The surface covered by the binder was a largely helical face of a response regulatory domain-containing protein from Hyphomicrobiales, where nonpolar side chains lay among charged ones. The binder was an antibody Fv.

Target sequence: MALILLIEDTVLVRITLRKFLEKAGHEVVDCAGGIEGLRLFSGQRFDLVVTDLWMQAGDGLDFIRSARSADSGIPILAITGGDPRSPLSTSAEAARGVGASDVVMKPVTKAALVAAVSHLLANASTQSLAKGDCIGV

Starting design: VH: EVQLVESGGGLVKPGGSLRLSCAASGYTFDDDVFHWVRQAPGKGLEWIGYIELLSGKKHYNEKFKTRFTISVDKAKNSAYLQMNSLRAEDTAVYYCTRTDEYIPAFAYWGQGTLVTVSS VL: DIQMTQSPSSLSASVGDRVTITCRASEDIYAFLAWYQQKPGKVPKLLIYDADKLQTGVPSRFSGTGSGTDYTLTISSLQPEDVATYFCQQLLEEYTTFGQGTKLEIK

Predicted structure:
Amino acid sequence: MALILLIEDTVLVRITLRKFLEKAGHEVVDCAGGIEGLRLFSGQRFDLVVTDLWMQAGDGLDFIRSARSADSGIPILAITGGDPRSPLSTSAEAARGVGASDVVMKPVTKAALVAAVSHLLANASTQSLAKGDCIGV
Amino acid sequence: EVQLVESGGGLVKPGGSLRLSCAASGYTFDDDVFHWVRQAPGKGLEWIGYIELLSGKKHYNEKFKTRFTISVDKAKNSAYLQMNSLRAEDTAVYYCTRTDEYIPAFAYWGQGTLVTVSS
Amino acid sequence: DIQMTQSPSSLSASVGDRVTITCRASEDIYAFLAWYQQKPGKVPKLLIYDADKLQTGVPSRFSGTGSGTDYTLTISSLQPEDVATYFCQQLLEEYTTFGQGTKLEIK
Repeated sequence: MALILLIEDTVLVRITLRKFLEKAGHEVVDCAGGIEGLRLFSGQRFDLVVTDLWMQAGDGLDFIRSARSADSGIPILAITGGDPRSPLSTSAEAARGVGASDVVMKPVTKAALVAAVSHLLANASTQSLAKGDCIGV
Repeated sequence: EVQLVESGGGLVKPGGSLRLSCAASGYTFDDDVFHWVRQAPGKGLEWIGYIELLSGKKHYNEKFKTRFTISVDKAKNSAYLQMNSLRAEDTAVYYCTRTDEYIPAFAYWGQGTLVTVSS
Repeated sequence: DIQMTQSPSSLSASVGDRVTITCRASEDIYAFLAWYQQKPGKVPKLLIYDADKLQTGVPSRFSGTGSGTDYTLTISSLQPEDVATYFCQQLLEEYTTFGQGTKLEIK
């Protein structure tokens, strides 16, 4: 059971991903863009973030960069798909470069999403013990 | 109460164009998604595509993407289907439908508007 | 695209019969499946969403089951007003697809 921030601008994709995560036993707070995502991220603590990269205004990478600056340890799962402006392999490399913990390619199966989230939550639990606290509160 | 009203159907010759409208009323919410679905006489349901009202993001069944364009007018809470290069096989009742943020299914349907493509 | 195959394509049954309609997806759809009823001359009406959740106002004689690729709509005791064509629909992805329909008639 984890509290997950989900950022996805496509309504139908966001509903699908939320349901996958909720059926896996997680609590989800979702939003349609990186600006609102950063407001939510700053306003409460999350155990994991799932974010699309290719949102309108291209703010998925900006979200990851900003969230990683605020919390060096929180797991961030990037979701990426085809975009006529850039290849998928370049998007995955860019996401990891700005601080994504892992990347899942669209279309996202339930199995792939749930497995990636479970893996990242398990690793974060180990790192949290080693890291202590990232803010000291 | 949510209501959807389609209009703009009628008789058109092959190669012609029509623009269908779908007006939503009864309430507004942040992430309306409008779908267009058609049904040829005596046949099943065929999904055409969707558009998100606020963002304008849209997606098409590949079958239609070269001839049909979906658009929105946010101020009128309305979606449109522009149909070009019409063929006899496009004769159908055209519906607009909506999904709900919490019910992933077409819970709201308009009454439909008939398009007849005939010489 | 995910193909949806309904069976049977048509059936006749008597009032009071238990009626079963099946829908098979070409791949796992994780219960993102809806059932619709379309009475003659009417618009489609949502019966069931998420494979097994009954829409508000739908009689309890309707039920849905299934998982993976195989899904079933059941009418526990057929009524005269249930004469309709029934459609399944997958809503897993941004591309949604309908089954071809099952026409139900009363003997």

All structures and binding outcomes were computed rather than measured. Numbering is sequential along each chain; binder residues are marked VH or VL, and unmarked residues belong to the target. Each variant was made from the best design so far, called the parent.

## VL position 93

As a result of E to F at VL position 93, predicted affinity was gained. The glutamate in CDR-L3 had made no stable contact, whereas phenylalanine lay against target V13, T16, L17, F20 and V108 and hydrogen-bonded to T16 through its backbone. Covering this mostly nonpolar patch probably explained the gain, and the substitution was kept.

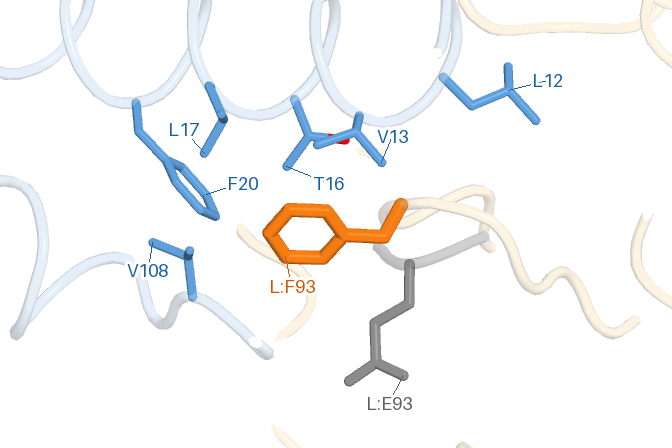
E to F at VL position 93 near target V13, L17 and F20, with the old side chain gray, the new orange and target residues blue. Here and below, any dashes link polar atoms that lie close in one sampled model; the description keeps to bonds found in a majority of the models.

## VH 33 and 57, VL 32 and 93

Predicted engagement waned sharply with V to W at VH position 33, K to R at VH 57, F to Q at VL 32 and F to M at VL 93. No reliable pose emerged. Both parental rings touching target F20 had been removed, but no single substitution could be blamed.

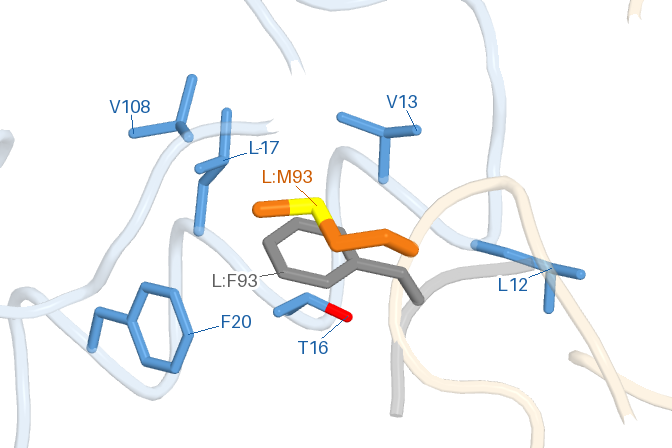
F to M at VL position 93 near target V13, L17 and F20.

## VH 99, VL 30, 32 and 50

With T to V at VH position 99, Y to F at VL 30, F to W at VL 32 and D to E at VL 50, the variant likely ranked far below the parent. Although conservative, the VL substitutions altered residues contacting target T16, K19, F20 and K110. The variant could not be placed confidently, leaving the cause unresolved.

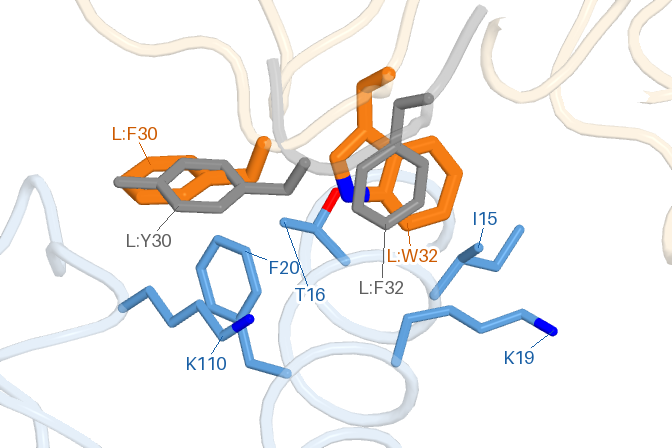
F to W at VL position 32 and Y to F at VL 30 near target K19, F20 and K110.

## VL position 94

The complex bearing E to M at VL position 94 was predicted to be much looser than the parent's. The glutamate had rested against target V13, and the variant gave no dependable pose. That contact alone did not explain so large a loss.

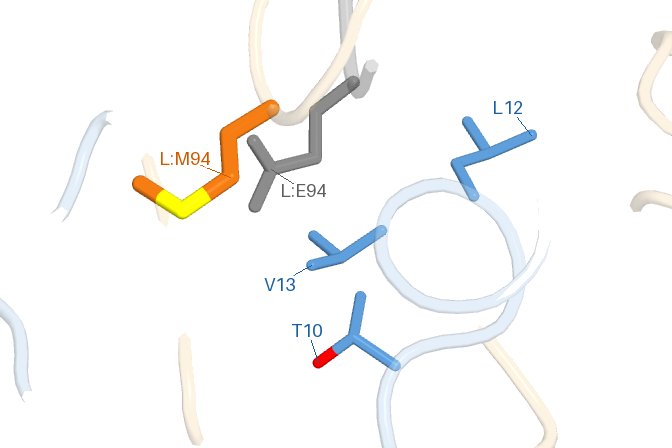
E to M at VL position 94 near target T10, L12 and V13.

## VH 50 and 101, VL 32 and 93

The variant carrying Y to E at VH position 50, E to I at VH 101, F to W at VL 32 and F to V at VL 93 greatly underperformed the parent in predicted binding. Its placement was uncertain. The replaced side chains had supplied aromatic packing on target L12 and F20 and a salt bridge to R14, any of which might have mattered.

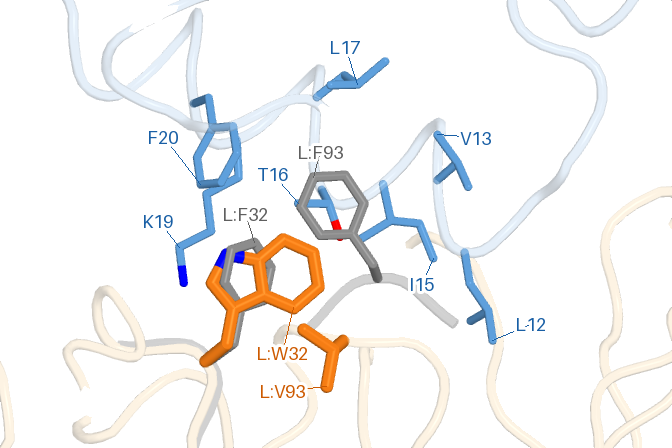
F to W at VL position 32 and F to V at VL 93, laid onto the parent's pose near target T16 and F20.

## VL position 31

Following A to D at VL position 31, predicted affinity rose greatly. Alanine had made no lasting contact, while aspartate formed a salt bridge with target K23, probably extending the interface by pairing with its positive charge. VH K57 also gained contact with Q56, and VL E94 with T10. This variant became the parent.

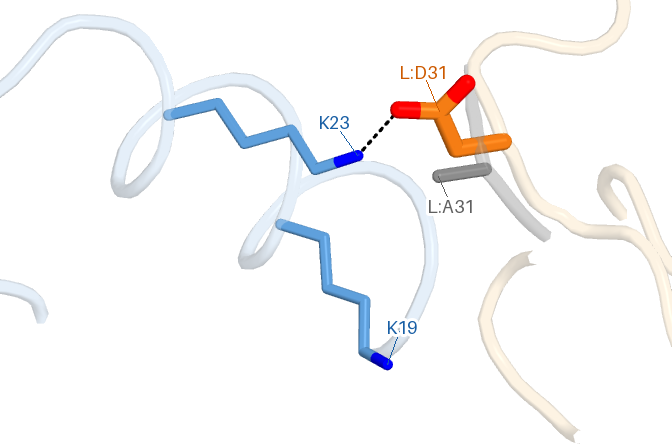
A to D at VL position 31 near target K19 and K23.

## VH 31, 52 and 99, VL 93

Modelled engagement fell steeply with D to I at VH position 31, E to D at VH 52, T to D at VH 99 and F to I at VL 93. VH I31 lacked the salt bridge to target R14, and VL I93 held T16 but relinquished V13, L17 and F20. VH D52 kept its hydrogen bond to the V11 backbone but lost its packing, while VH D99 still only grazed L12. Several losses may have combined.

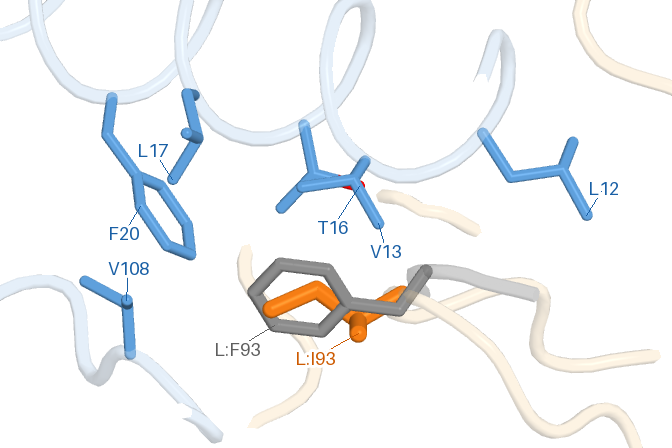
F to I at VL position 93 near target T16, L17 and F20.

## VL position 31 revisited

With D to G at VL position 31, the variant was expected to rank below the parent as a binder. Glycine could not form the salt bridge to target K23, and some VH packing also disappeared. This supported the inference that the carboxylate was useful.

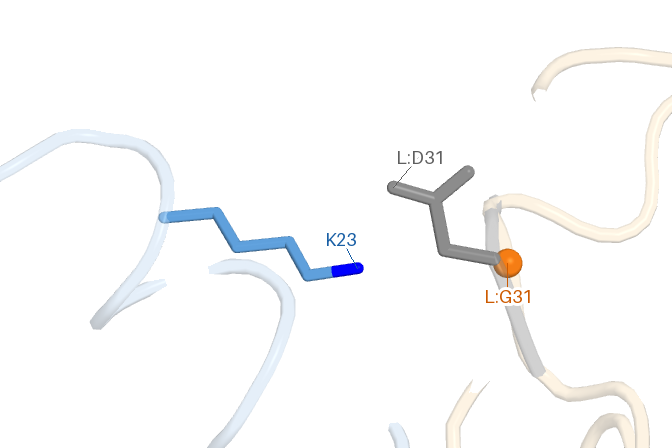
D to G at VL position 31 near target K23.

## VH 33 and 55, VL 30 and 93

The complex bearing V to T at VH position 33, S to R at VH 55, Y to F at VL 30 and F to N at VL 93 was computed to be far looser. VH R55 gained a salt bridge to target D9, but VH T33 lost V11 and L12, VL F30 lost a backbone hydrogen bond to K23, and VL N93 retained only T16. New polar contacts apparently could not offset these mostly nonpolar losses.

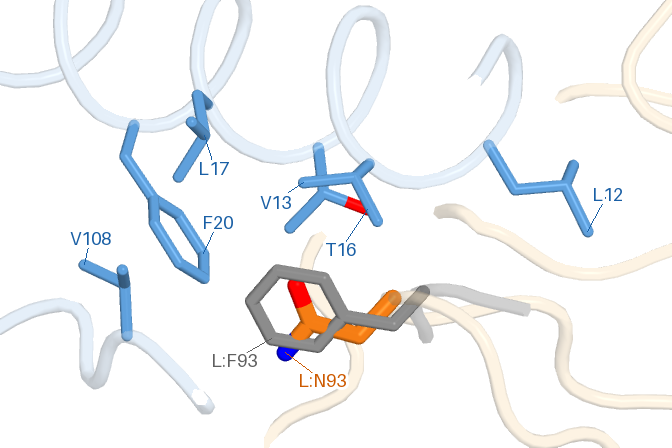
F to N at VL position 93 near target V13, T16 and F20.

## VL position 50

The variant carrying D to Q at VL position 50 fell far short of the parent in predicted binding. Aspartate had formed a salt bridge with target K19, which neutral glutamine scarcely reached. Some VH packing was lost too. A short acidic side chain appeared to suit this site.

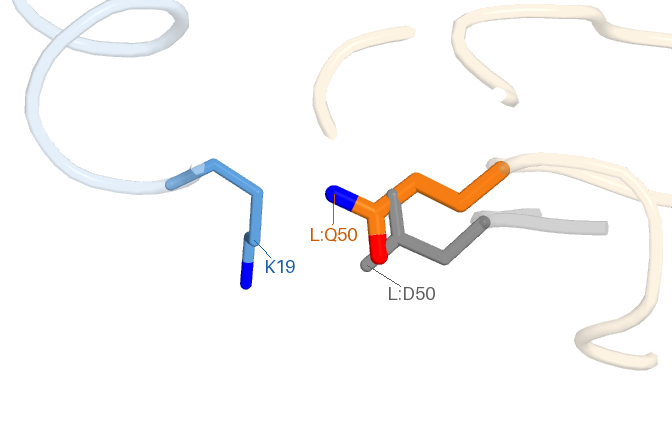
D to Q at VL position 50 near target K19.

## VH position 104

As a result of P to H at VH position 104, predicted affinity was neither appreciably gained nor lost. Both residues lay against target I15, suggesting that this CDR-H3 contact did not require proline. The parent was retained.

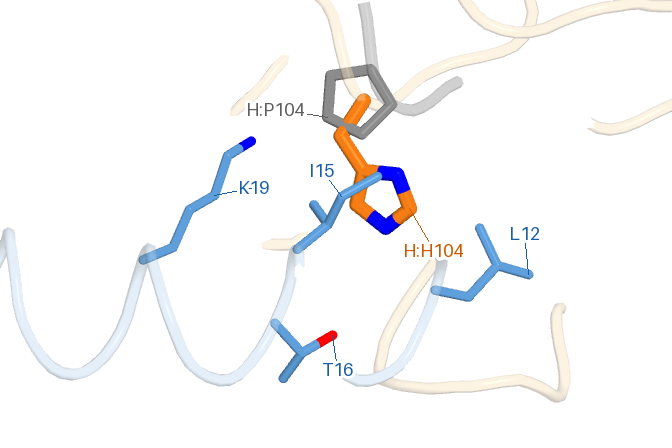
P to H at VH position 104 near target I15 and K19.

## VL position 32

Engagement by the variant with F to R at VL position 32 was predicted to weaken severely. Phenylalanine had packed against target T16, K19 and F20; arginine made only glancing contacts, and VH V33 and VH Y50 lost their packing on L12. A positive charge beside K19 probably compounded the loss of the ring.

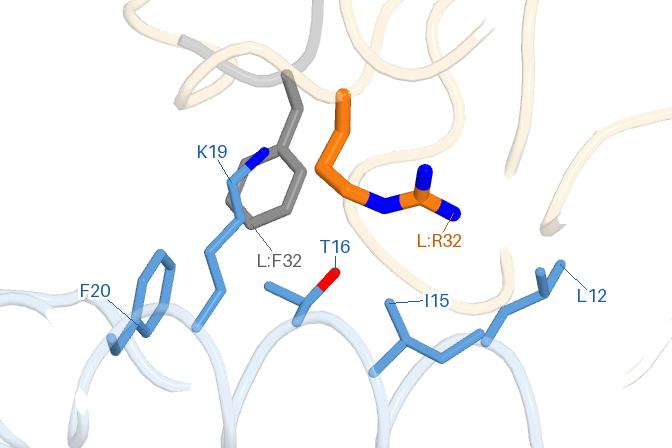
F to R at VL position 32 near target T16, K19 and F20.

## VL position 30

With Y to L at VL position 30, the variant likely ranked far beneath the parent. Leucine still contacted target F20 and K110, but its backbone no longer hydrogen-bonded to K23. A flat ring may have seated CDR-L1 better than a branched side chain.

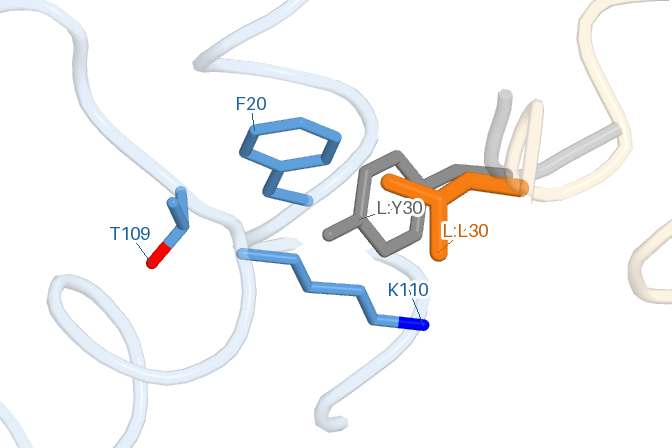
Y to L at VL position 30 near target F20 and K110.

## VH position 50

The complex bearing Y to R at VH position 50 was modelled as much looser. Tyrosine had covered target L12, whereas arginine merely brushed T10 and L12, and VH V33 also lost L12. A charged group seemed poorly suited to this nonpolar site.

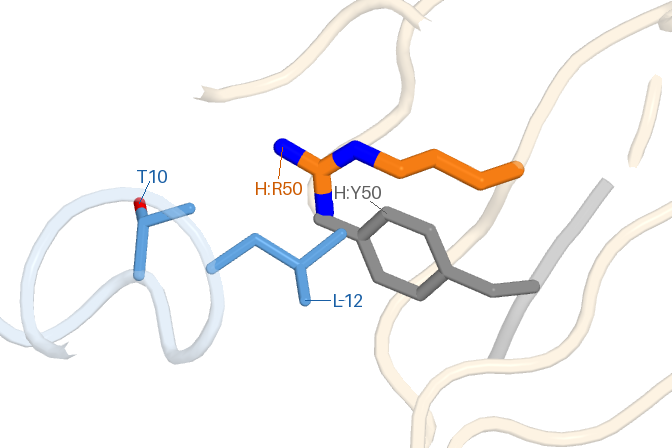
Y to R at VH position 50 near target T10 and L12.

## VH 28 and 101, VL 30 and 95

The variant carrying T to I at VH position 28, E to Y at VH 101, Y to H at VL 30 and Y to I at VL 95 outperformed the parent in predicted binding. Where VH E101 had only skimmed target I15 and R18, tyrosine packed against R14, I15, R18 and D30 and hydrogen-bonded to D30. VL H30 preserved the parental contacts, while VH I28 and VL I95 made no stable ones. VH Y101 was thus a plausible contributor, though untested alone, and all four substitutions were carried forward.

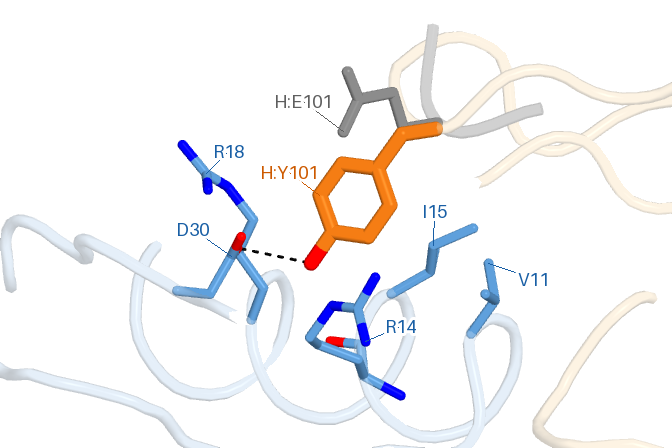
E to Y at VH position 101 near target R14, I15, R18 and D30.

## VH 35 and 50, VL 31 and 91

After H to R at VH position 35, Y to K at VH 50, D to P at VL 31 and L to N at VL 91, much predicted affinity was lost. No trustworthy pose was obtained. Positive charges near target L12 and removal of the K23 salt bridge were possible causes that could not be separated.

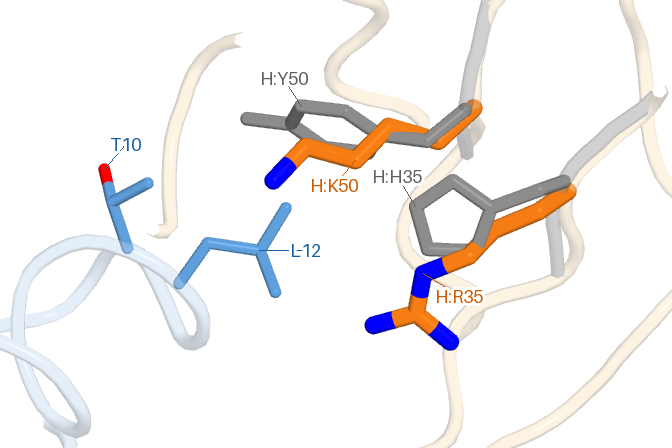
Y to K at VH position 50 and H to R at VH 35, laid onto the parent's pose near target T10 and L12.

## VH position 104 revisited

Predicted engagement with P to D at VH position 104 persisted essentially unchanged. Aspartate kept the contact with target I15 and added a salt bridge to K19, but VH Y101 rearranged its contacts and VL H30 lost its hydrogen bond to K23. These changes may have cancelled out, and proline was retained.

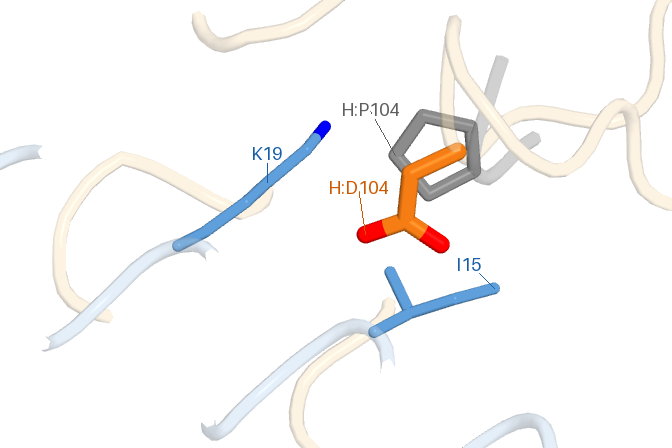
P to D at VH position 104 near target I15 and K19.

## The resulting design

The best design was predicted to bind far better than the starting one, from which it differed by VH I28, VH Y101, VL H30, VL D31, VL F93 and VL I95.

Final design: VH: EVQLVESGGGLVKPGGSLRLSCAASGYIFDDDVFHWVRQAPGKGLEWIGYIELLSGKKHYNEKFKTRFTISVDKAKNSAYLQMNSLRAEDTAVYYCTRTDYYIPAFAYWGQGTLVTVSS VL: DIQMTQSPSSLSASVGDRVTITCRASEDIHDFLAWYQQKPGKVPKLLIYDADKLQTGVPSRFSGTGSGTDYTLTISSLQPEDVATYFCQQLLFEITTFGQGTKLEIK

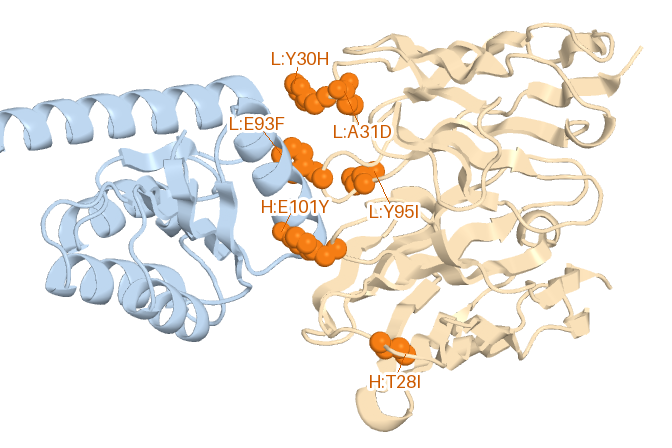
The final complex, with the target pale blue, the binder pale orange and side chains differing from the start as orange spheres.

The predictions favored aromatic side chains over the target's nonpolar surface: VL F93 on V13, L17 and F20, VL F32 on T16 and F20, and VH Y50 on L12. Tyrosine or histidine suited VL position 30, and, less certainly, tyrosine suited VH position 101. They also favored aspartates opposite the target's lysines, VL D31 for K23 and VL D50 for K19. The salt bridges from VH D31 to R14 and VH K57 to D9 were retained but never tested alone.

VH position 104 tolerated change, although an added salt bridge there brought no net benefit. The predictions argued against replacing the interface rings with charged or aliphatic side chains, neutralizing the paired VL aspartates, or exchanging VL E94 for methionine.